# Engineering an antibody Fv against a DUF2089 domain-containing protein

Target, a DUF2089 domain-containing protein from Chloroflexota: MNKLPTLCPICRNDLEVTGLYCPHCDTSIQGHFAPTANPFNVLNQEQMHFLMTFIRCEGRFNRMEEELNLSYPTLRNRLQDILRLLGFEPKADEPVKFTAEERMRILDALASGEISPEEAQAQLAGKKSE

Starting Fv: VH: DVQLQESGPSLVKPSQTLSLTCSVTGDSVSRRAWSWIRKFPGNRLEYMGFVYESGSAYYNPSLKSRISITRDTSKNQYYLDLNSVTTEDTATYYCANSNLAYWGQGTLVTVSA VL: DIVLTQSPATLSVTPGNSVSLSCRASQSVDRDFHWYQQKSHESPRLLIKYAKELASGIPSRFSGSGSGTDFTLSINSVETEDFGMYFCQQSNRSPLTFGGGTKLEIK

In silico complex, binder last:
């Protein structure tokens, strides 16, 4: 029995399920049904194995290194690929680049009381305020 | 801008401990993993190890009994200690981030009597 | 440990010509393979990540290819600033390892 495809191989739009069959009572059902929503369908078999290992190791990369025999930077890269495929925004691992003038504006705003210490720390770390 | 800068002695006697500091600016030492690499005379590069975001460390098995990598998050620094050095530990030592995209300028450490 | 073997050890080229540098891994590293440039008195500079992705700020005359065990760095129309050492590096397995380097020099 083949796995249910979710994307059209021609146009890459979402597929509908139009037929169901019960092998126990030989009933056929025809219609327009949404497939079971499973966001992990975009992952290949290797990526799914990685994700299950990540969960089993409770997110501990040193345990994953031993279990998968992969280096830490490789594990981080594999996780970032999965996050992008699932539509999640990856954590900001890249350093934030500021000009000296931009840093001074943030520090001046902190000194004047315009922003809180928490807001200044977030801005200097490159996080967007909400 | 992430910048990494190595500091420490340029000359160490055999059997002593080589101790180096990496000062990090533009990023937090506690938010990332950070590495030490060395380059021997003759252009051979050796990955020494790194410190995880948790503060635990990984060491190259070739160095495991002699190496320690630690950090001080309040100073935004991380450290290399290499015990019982010999002249074969003479190299340029670099700090870098975990995926080796950003490197310090390097510091030459000579081990000589 | 995964051994990376670079060839040739030295490559002499006239500016304007194109060159290819080779690196071979002792076992598969999939695409977890990177190229670095190191000029005299400088630290290594990441050129190519994951076999074929240009690092930020790297000119398009650099390109990478390969997967598994055989990898190539290509430089189209070599410029005078390209001379120096080139290292390959694998990140598939710990410990991370580097090749012995290829020196690119003016002919």
């Amino acid at each position: 029995m083949n796995k249910l495809p979710t994307l059209c191989p021609i146009c890459r739009n979402d597929l509908e399920v139009t037929g169901l069959y019960c092998p126990h009572c030989d009933t056929s059902i025809q219609g327009h049904f949404a497939p079971t929503a499973n966001p992990f369908n975009v992952l290949n078999q290797e990526q799914m194995h990685f994700l299950m290992t990540f969960i089993r190791c409770e997110g501990r990369f040193n345990r994953m290194e031993e279990e998968l025999n992969l280096s830490y930077p490789t594990l981080r890269n594999r996780l970032q690929d999965i996050l992008r495929l699932l539509g999640f925004e990856p954590k900001a691992d890249e350093p934030v680049k500021f000009t000296a003038e931009e840093r001074m504006r943030i520090l001046d705003a902190l000194a004047s009381g315009e922003i809180s210490p928490e807001e200044a720390q977030a801005q200097l770390a490159g996080k967007k305020s909400e | 801008d992430v910048q990494l800068q190595e500091s420490g002695p340029s000359l160490v006697k055999p059997s002593q401990t080589l101790s180096l500091t990496c000062s990090v600016t533009g990023d937090s030492v506690s938010r990332r993993a950070w590495s030490w690499i060395r380059k021997f005379p003759g252009n051979r590069l050796e990955y020494m190890g790194f410190v995880y975001e948790s503060g635990s460390a990984y060491y190259n098995p070739s160095l495991k009994s002699r190496i320690s990598i630690t950090r001080d998050t309040s100073k935004n620094q991380y450290y290399l200690d290499l015990n019982s050095v010999t002249t074969e530990d003479t190299a340029t030592y670099y700090c870098a981030n975990s995926n080796l995209a950003y490197w310090g300028q390097g510091t030459l450490v000579t081990v000589s009597a | 440990d995964i051994v990376l073997t670079q060839s040739p050890a030295t490559l002499s080229v006239t500016p304007g010509n194109s060159v290819s540098l080779s690196c071979r891994a002792s076992q598969s590293v999939d695409r977890d393979f990177h190229w670095y440039q190191q000029k005299s008195h400088e630290s290594p500079r990441l050129l190519i990540k994951y076999a074929k992705e240009l690092a930020s700020g790297i000119p398009s005359r650099f390109s990478g290819s390969g997967s598994g065990t055989d990898f190539t760095l290509s430089i189209n129309s070599v410029e005078t600033e390209d001379f120096g050492m080139y290292f390959c590096q694998q990140s598939n397995r710990s410990p991370l390892t580097f090749g012995g380097g290829t020196k690119l020099e003016i002919k």

Binder residues carry the prefix HC (heavy chain) or LC (light chain), and unprefixed residues belong to the target. Numbering is sequential along each chain. All structures and effects on binding were computed predictions, not measurements.

The site comprised a loop, N69 to S71, and the helical residues around it. The starting HC gathered around Y72 and reached N62 and E65. The LC followed the loop and met P73, T74, N77 and R78. Each design was made from, and compared with, the best sequence so far, called the template.

## The CDR3 loops

Design 1 combined HC S98L, LC L54Y and LC N92Y. HC S98 had rested against Y72, LC N92 had shared a backbone hydrogen bond with S71, and LC L54 had lacked a steady contact. Under these mutations, predicted affinity went up, and the design became the template.

In a shifted pose, HC L98 covered both Y72 and P73, while LC Y92 kept the backbone bond and added packing against L70. LC D32 gained a hydrogen bond to T74, although some packing was lost elsewhere. Burial of nonpolar surface probably helped, but no single mutation could be credited.

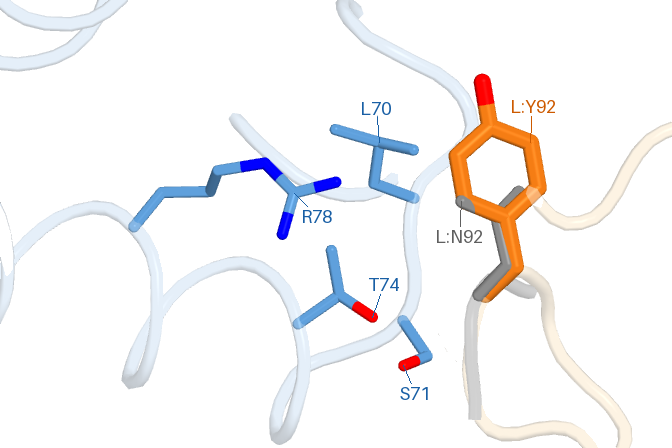
LC N92Y beside L70, S71, T74 and R78, with the old side chain gray, the new one orange and target residues blue. In every panel, a dashed line is a polar contact in that particular model; the text goes by what most predictions agree on, which may be fewer bonds.

Design 2 introduced HC L98S, LC S91A and LC Y92D. HC L98 had covered Y72 and P73, LC S91 had made backbone hydrogen bonds with S71 and T74, and LC Y92 had met L70 and S71. The prediction flagged a possible large loss of affinity, and the template was kept. No reliable pose emerged, though trading two large hydrophobic side chains for small polar ones plausibly undid their packing.

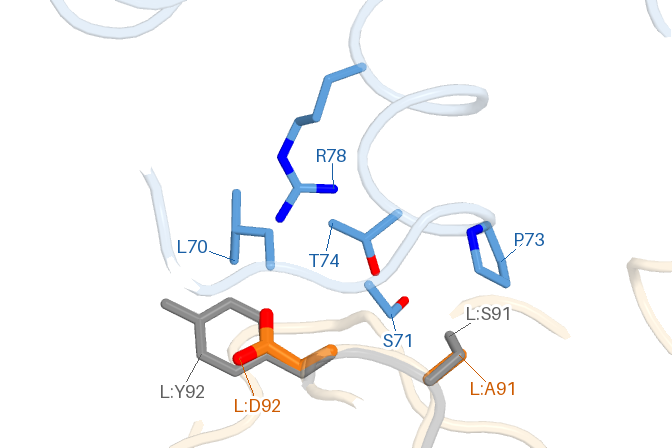
LC Y92D and LC S91A overlaid on the template pose near L70, S71, P73 and T74.

## The CDR1 and CDR2 loops

Design 3 made one mutation, HC R32M, at a residue with no steady target contact. With methionine swapped in, the Fv ended up a stronger predicted binder and became the template. HC M32 lay against D93 and P95, suggesting that a flexible, uncharged side chain suited the proline ring better than arginine had.

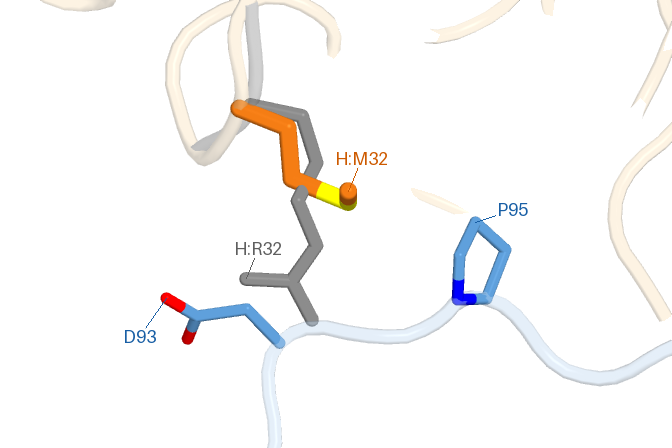
HC R32M with D93 and P95.

Design 4 paired HC E53T with LC D32T. HC E53 had packed against and hydrogen-bonded to Y72, while LC D32 had done the same with T74 and formed a salt bridge with R78. This sequence was predicted to bind far more loosely and was set aside. Its pose was uncertain, but threonine could not replace the charge of either carboxylate, a likely cost beside an arginine-bearing helix.

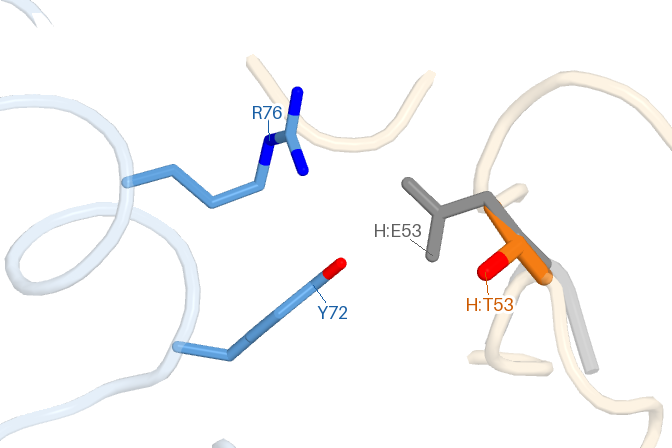
HC E53T overlaid on the template pose near Y72 and R76.

Design 5 carried HC R31N, LC R31S and LC S91L. HC R31 had grazed K91, A92, E94 and P95. LC R31 had paired with D81 while lying near the like charge of R78, and LC S91 had bonded to S71 and T74. The model suggested that affinity stayed about where it was, so the template stood.

The pose shifted, and neither arginine replacement held a steady contact. LC L91 kept the backbone bonds and reached P73, while LC D32 lost its bond to T74. New packing and reduced repulsion may have offset the lost polar contacts.

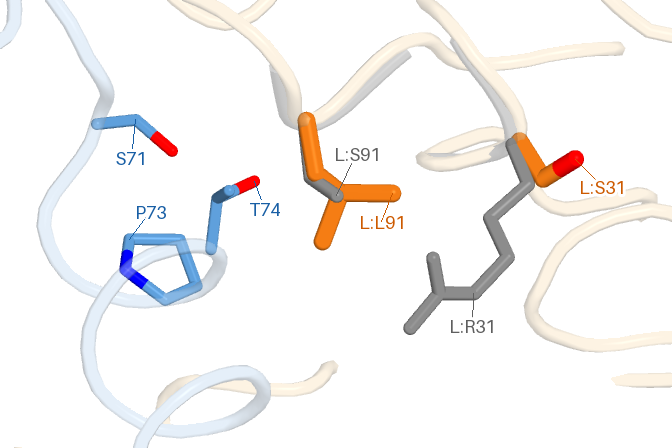
LC S91L and LC R31S, with S71, P73 and T74.

Design 6 joined HC G26V to HC F50S. The glycine had brushed L124, A125 and G126, and the phenylalanine had packed against Y72. The computed verdict was much poorer binding, and both mutations were dropped. Neither new residue held a contact in the altered pose. Losing the aromatic partner of Y72 was a likely cause, although valine might also have strained a loop that needed glycine.

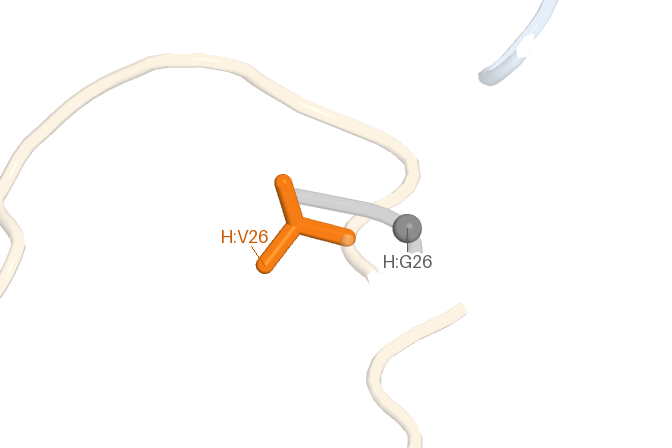
HC G26V, with no target residue close enough to draw.

## Around Y72 and P73

Design 7 combined HC R31E and LC S94Y. The arginine had only skimmed the region from K91 to P95, and the serine had scarcely reached S71. Under this pair, predicted affinity rose, and both entered the template.

LC Y94 packed against E65 and S71 and hydrogen-bonded to E65 and the Y72 backbone, whereas HC E31 had no steady contact. A ring that filled space and carried a hydroxyl to polar partners offered a plausible explanation, but the two mutations were not tested separately.

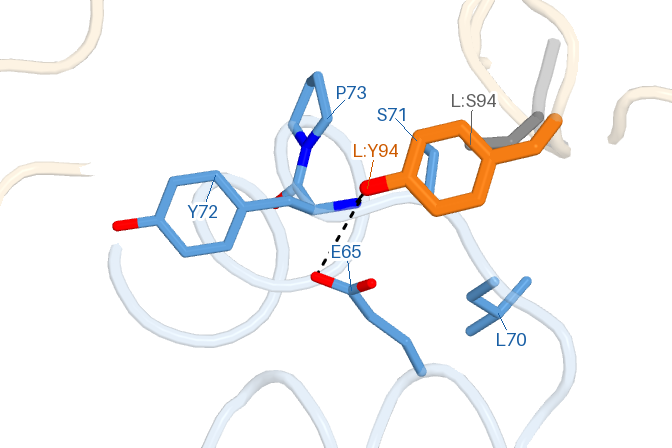
LC S94Y among E65, L70, S71, Y72 and P73.

Design 8 tested HC L98A alone, shortening the side chain that covered Y72 and P73. The calculation flagged a possible large drop in affinity, so leucine stayed. Alanine made only glancing contact with P73, and HC E53 stopped packing against Y72. New contacts from HC E31 to K91 and HC A33 to Y72 did not compensate, which suggested that the nonpolar bulk of leucine mattered.

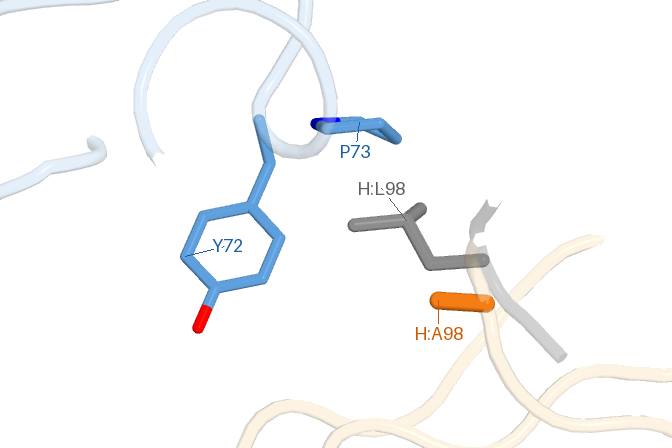
HC L98A beside Y72 and P73.

Design 9 changed the same leucine with HC L98D and added HC A101D at a position without steady contact. With both aspartates swapped in, the Fv was a weaker predicted binder and was not kept.

The pose moved, and HC D98 formed a salt bridge with R76 as HC E53 lost its own. HC D101 found no partner. The design apparently gave up the leucine packing merely to exchange one salt bridge for another.

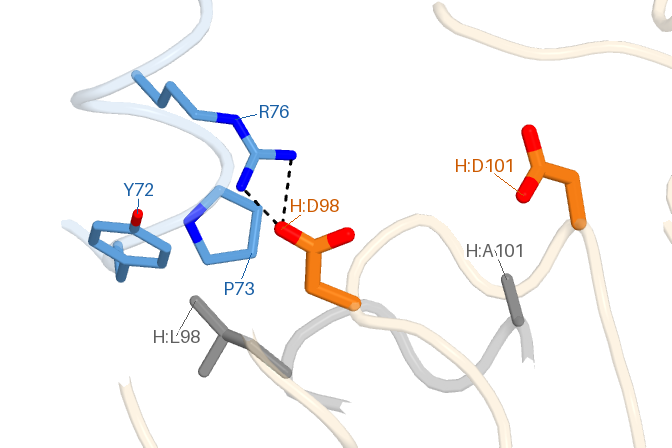
HC L98D and HC A101D, with Y72, P73 and R76.

Design 10 paired HC Y52F with LC S91L. HC Y52 had lain against Y72 and hydrogen-bonded to E65, and LC S91 had bonded to S71 and T74. The resulting sequence was expected to bind more loosely, leaving the template in place.

In a shifted pose, HC F52 retained Y72 but lost the E65 bond, and LC L91 again added P73 to its backbone contacts. The missing hydroxyl was the likelier cause, since design 5 had tolerated LC S91L, albeit in a different background.

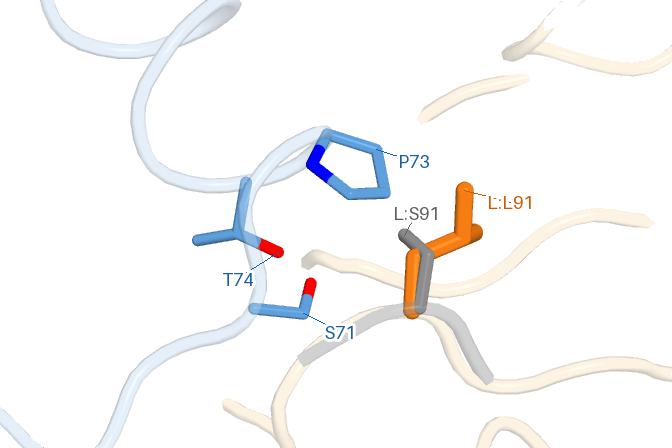
LC S91L beside S71, P73 and T74.

## The light-chain face and its rim

Design 11 introduced LC D32T, LC Y50G and LC Y92R. The aspartate had engaged T74 and R78, LC Y50 had rested on N77, and LC Y92 had met L70 and S71. The model put affinity far lower than before, and the design was discarded. It gave no dependable pose. Removing an acid and adding a base near R78 may have hurt, as in part suggested by design 4, which also contained LC D32T.

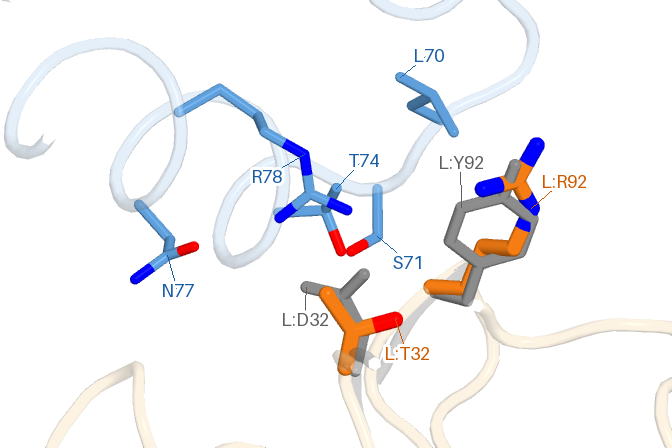
LC Y92R and LC D32T overlaid on the template pose near L70, S71, T74, N77 and R78.

Design 12 carried LC S56G, LC S91G and LC L96Y. LC S56 had grazed K97, LC S91 had bonded to S71 and T74, and LC L96 had brushed S71 and P73. The net prediction was much poorer binding, and the template remained. No trustworthy pose was available to explain this, though glycine might have loosened the loop or tyrosine crowded it.

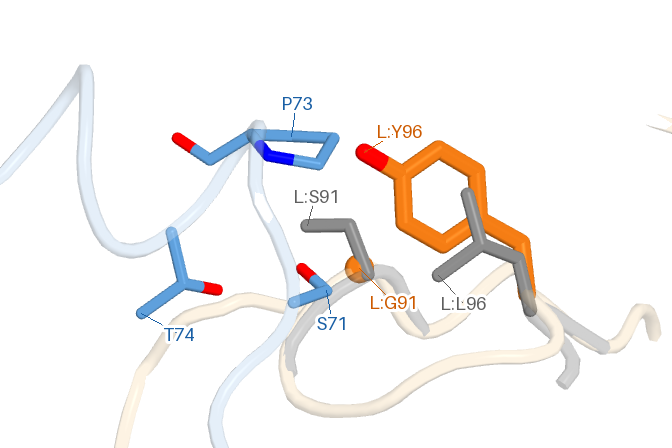
LC S91G and LC L96Y overlaid on the template pose near S71, P73 and T74.

Design 13 tested LC A55I, where alanine had no steady contact. Under this mutation, predicted affinity held roughly steady, and alanine was retained. The pose shifted, but isoleucine also found no lasting partner, so its extra bulk probably went unused.

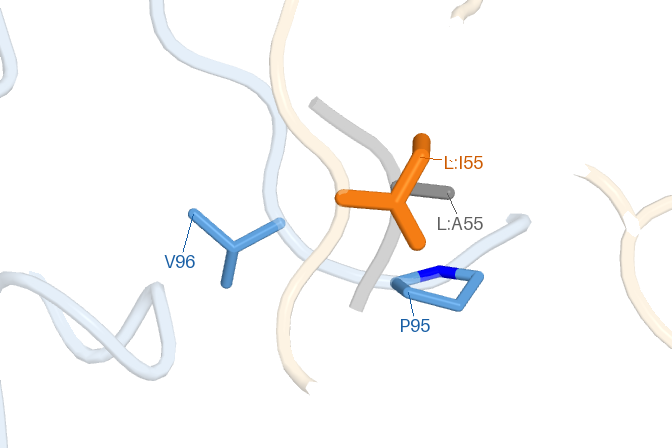
LC A55I near P95 and V96.

Design 14 combined LC Y54Q, LC S56N and LC Y92L. The first position had lacked steady contact, the second had skimmed K97, and the third had met L70 and S71. The prediction flagged the set as possibly neutral, and it was not adopted. LC Q54 and LC N56 held no contacts, while LC L92 preserved both the L70 packing and the S71 backbone bond. Leucine thus seemed an adequate substitute for the ring.

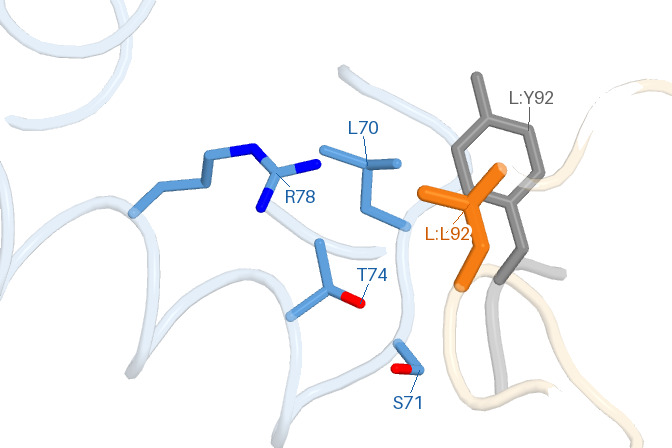
LC Y92L beside L70, S71, T74 and R78.

Design 15 paired HC L98V with LC S91W, changing the leucine over Y72 and P73 and the serine bonded to S71 and T74. With these swapped in, the Fv was a far weaker predicted binder, and the template stood.

HC V98 reached P73 but not Y72. LC W91 kept the backbone bonds and added P73, while contacts appeared elsewhere with D93 and E94. The shorter HC side chain recalled design 8, although the bulk of tryptophan may also have contributed.

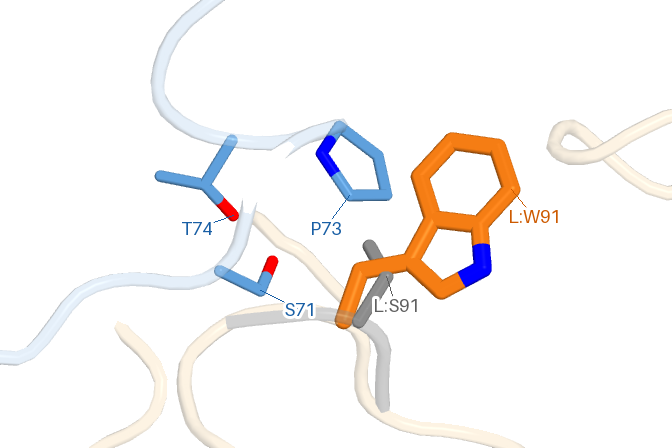
LC S91W beside S71, P73 and T74.

Design 16 placed a charge at a position without steady contact, using LC A55E. The computed result was essentially unaffected binding, and the template was unchanged. Glutamate gained no partner either, consistent with a position outside the interface.

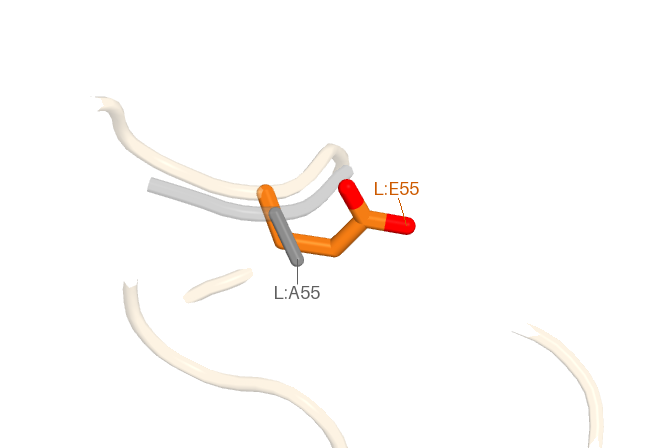
LC A55E, with no target residue close enough to draw.

Design 17 introduced LC Y50L, LC R93K and LC Y94L. LC Y50 had rested on N77, LC R93 had packed against N69 and bonded to its backbone, and LC Y94 had engaged E65, S71 and Y72. The model suggested much lower affinity, and the mutations were dropped.

In the shifted pose, LC L50 and LC K93 only grazed the target, and LC L94 kept just the S71 packing. The HC E53 salt bridge to R76 and the LC R31 bond to N77 also disappeared. These losses probably acted together.

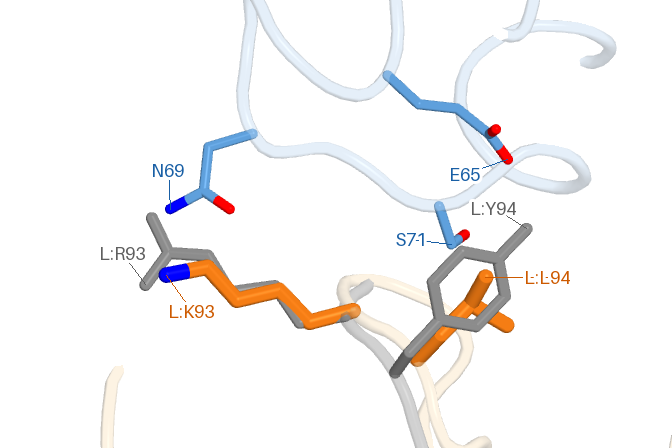
LC Y94L and LC R93K, with E65, N69 and S71.

## The assembled interface

Design 7 was the best overall, carrying HC R31E, HC R32M, HC S98L, LC L54Y, LC N92Y and LC S94Y. Its predicted binding was far better than that of the starting Fv, and its interface was modelled with moderate confidence.

Final Fv: VH: DVQLQESGPSLVKPSQTLSLTCSVTGDSVSEMAWSWIRKFPGNRLEYMGFVYESGSAYYNPSLKSRISITRDTSKNQYYLDLNSVTTEDTATYYCANLNLAYWGQGTLVTVSA VL: DIVLTQSPATLSVTPGNSVSLSCRASQSVDRDFHWYQQKSHESPRLLIKYAKEYASGIPSRFSGSGSGTDFTLSINSVETEDFGMYFCQQSYRYPLTFGGGTKLEIK

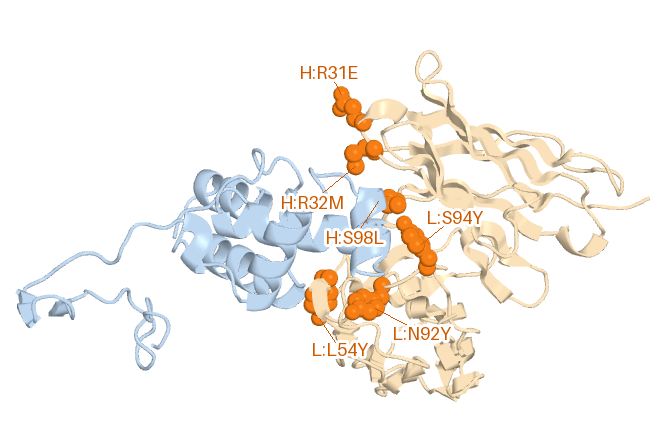
The final complex, with the target pale blue, the binder pale orange and side chains that differ from the start as orange spheres.

The predictions favored nonpolar cover for Y72 and P73, most clearly leucine at HC 98, supported by phenylalanine at HC 50. They favored tyrosines at HC 52 and LC 94 for bonding to E65, and tyrosine or leucine at LC 92 against L70. Methionine at HC 32 also helped, although its contacts did not persist in the final model.

Around this core, the preferred design set acids against the target's arginines: HC E53 at R76, and LC D30 and LC D32 at R78. LC S91 supplied backbone bonds, while LC Y50 and LC R93 met N77 and N69. Evidence for these roles came from modelled contacts and combined mutations, so it was less direct.

The predictions argued against small or charged residues at HC 98 and, more tentatively, against charge at LC 92, removal of the acids at HC 53 and LC 32, and loss of the rings around Y72. Substitutions at LC 55 offered no predicted gain.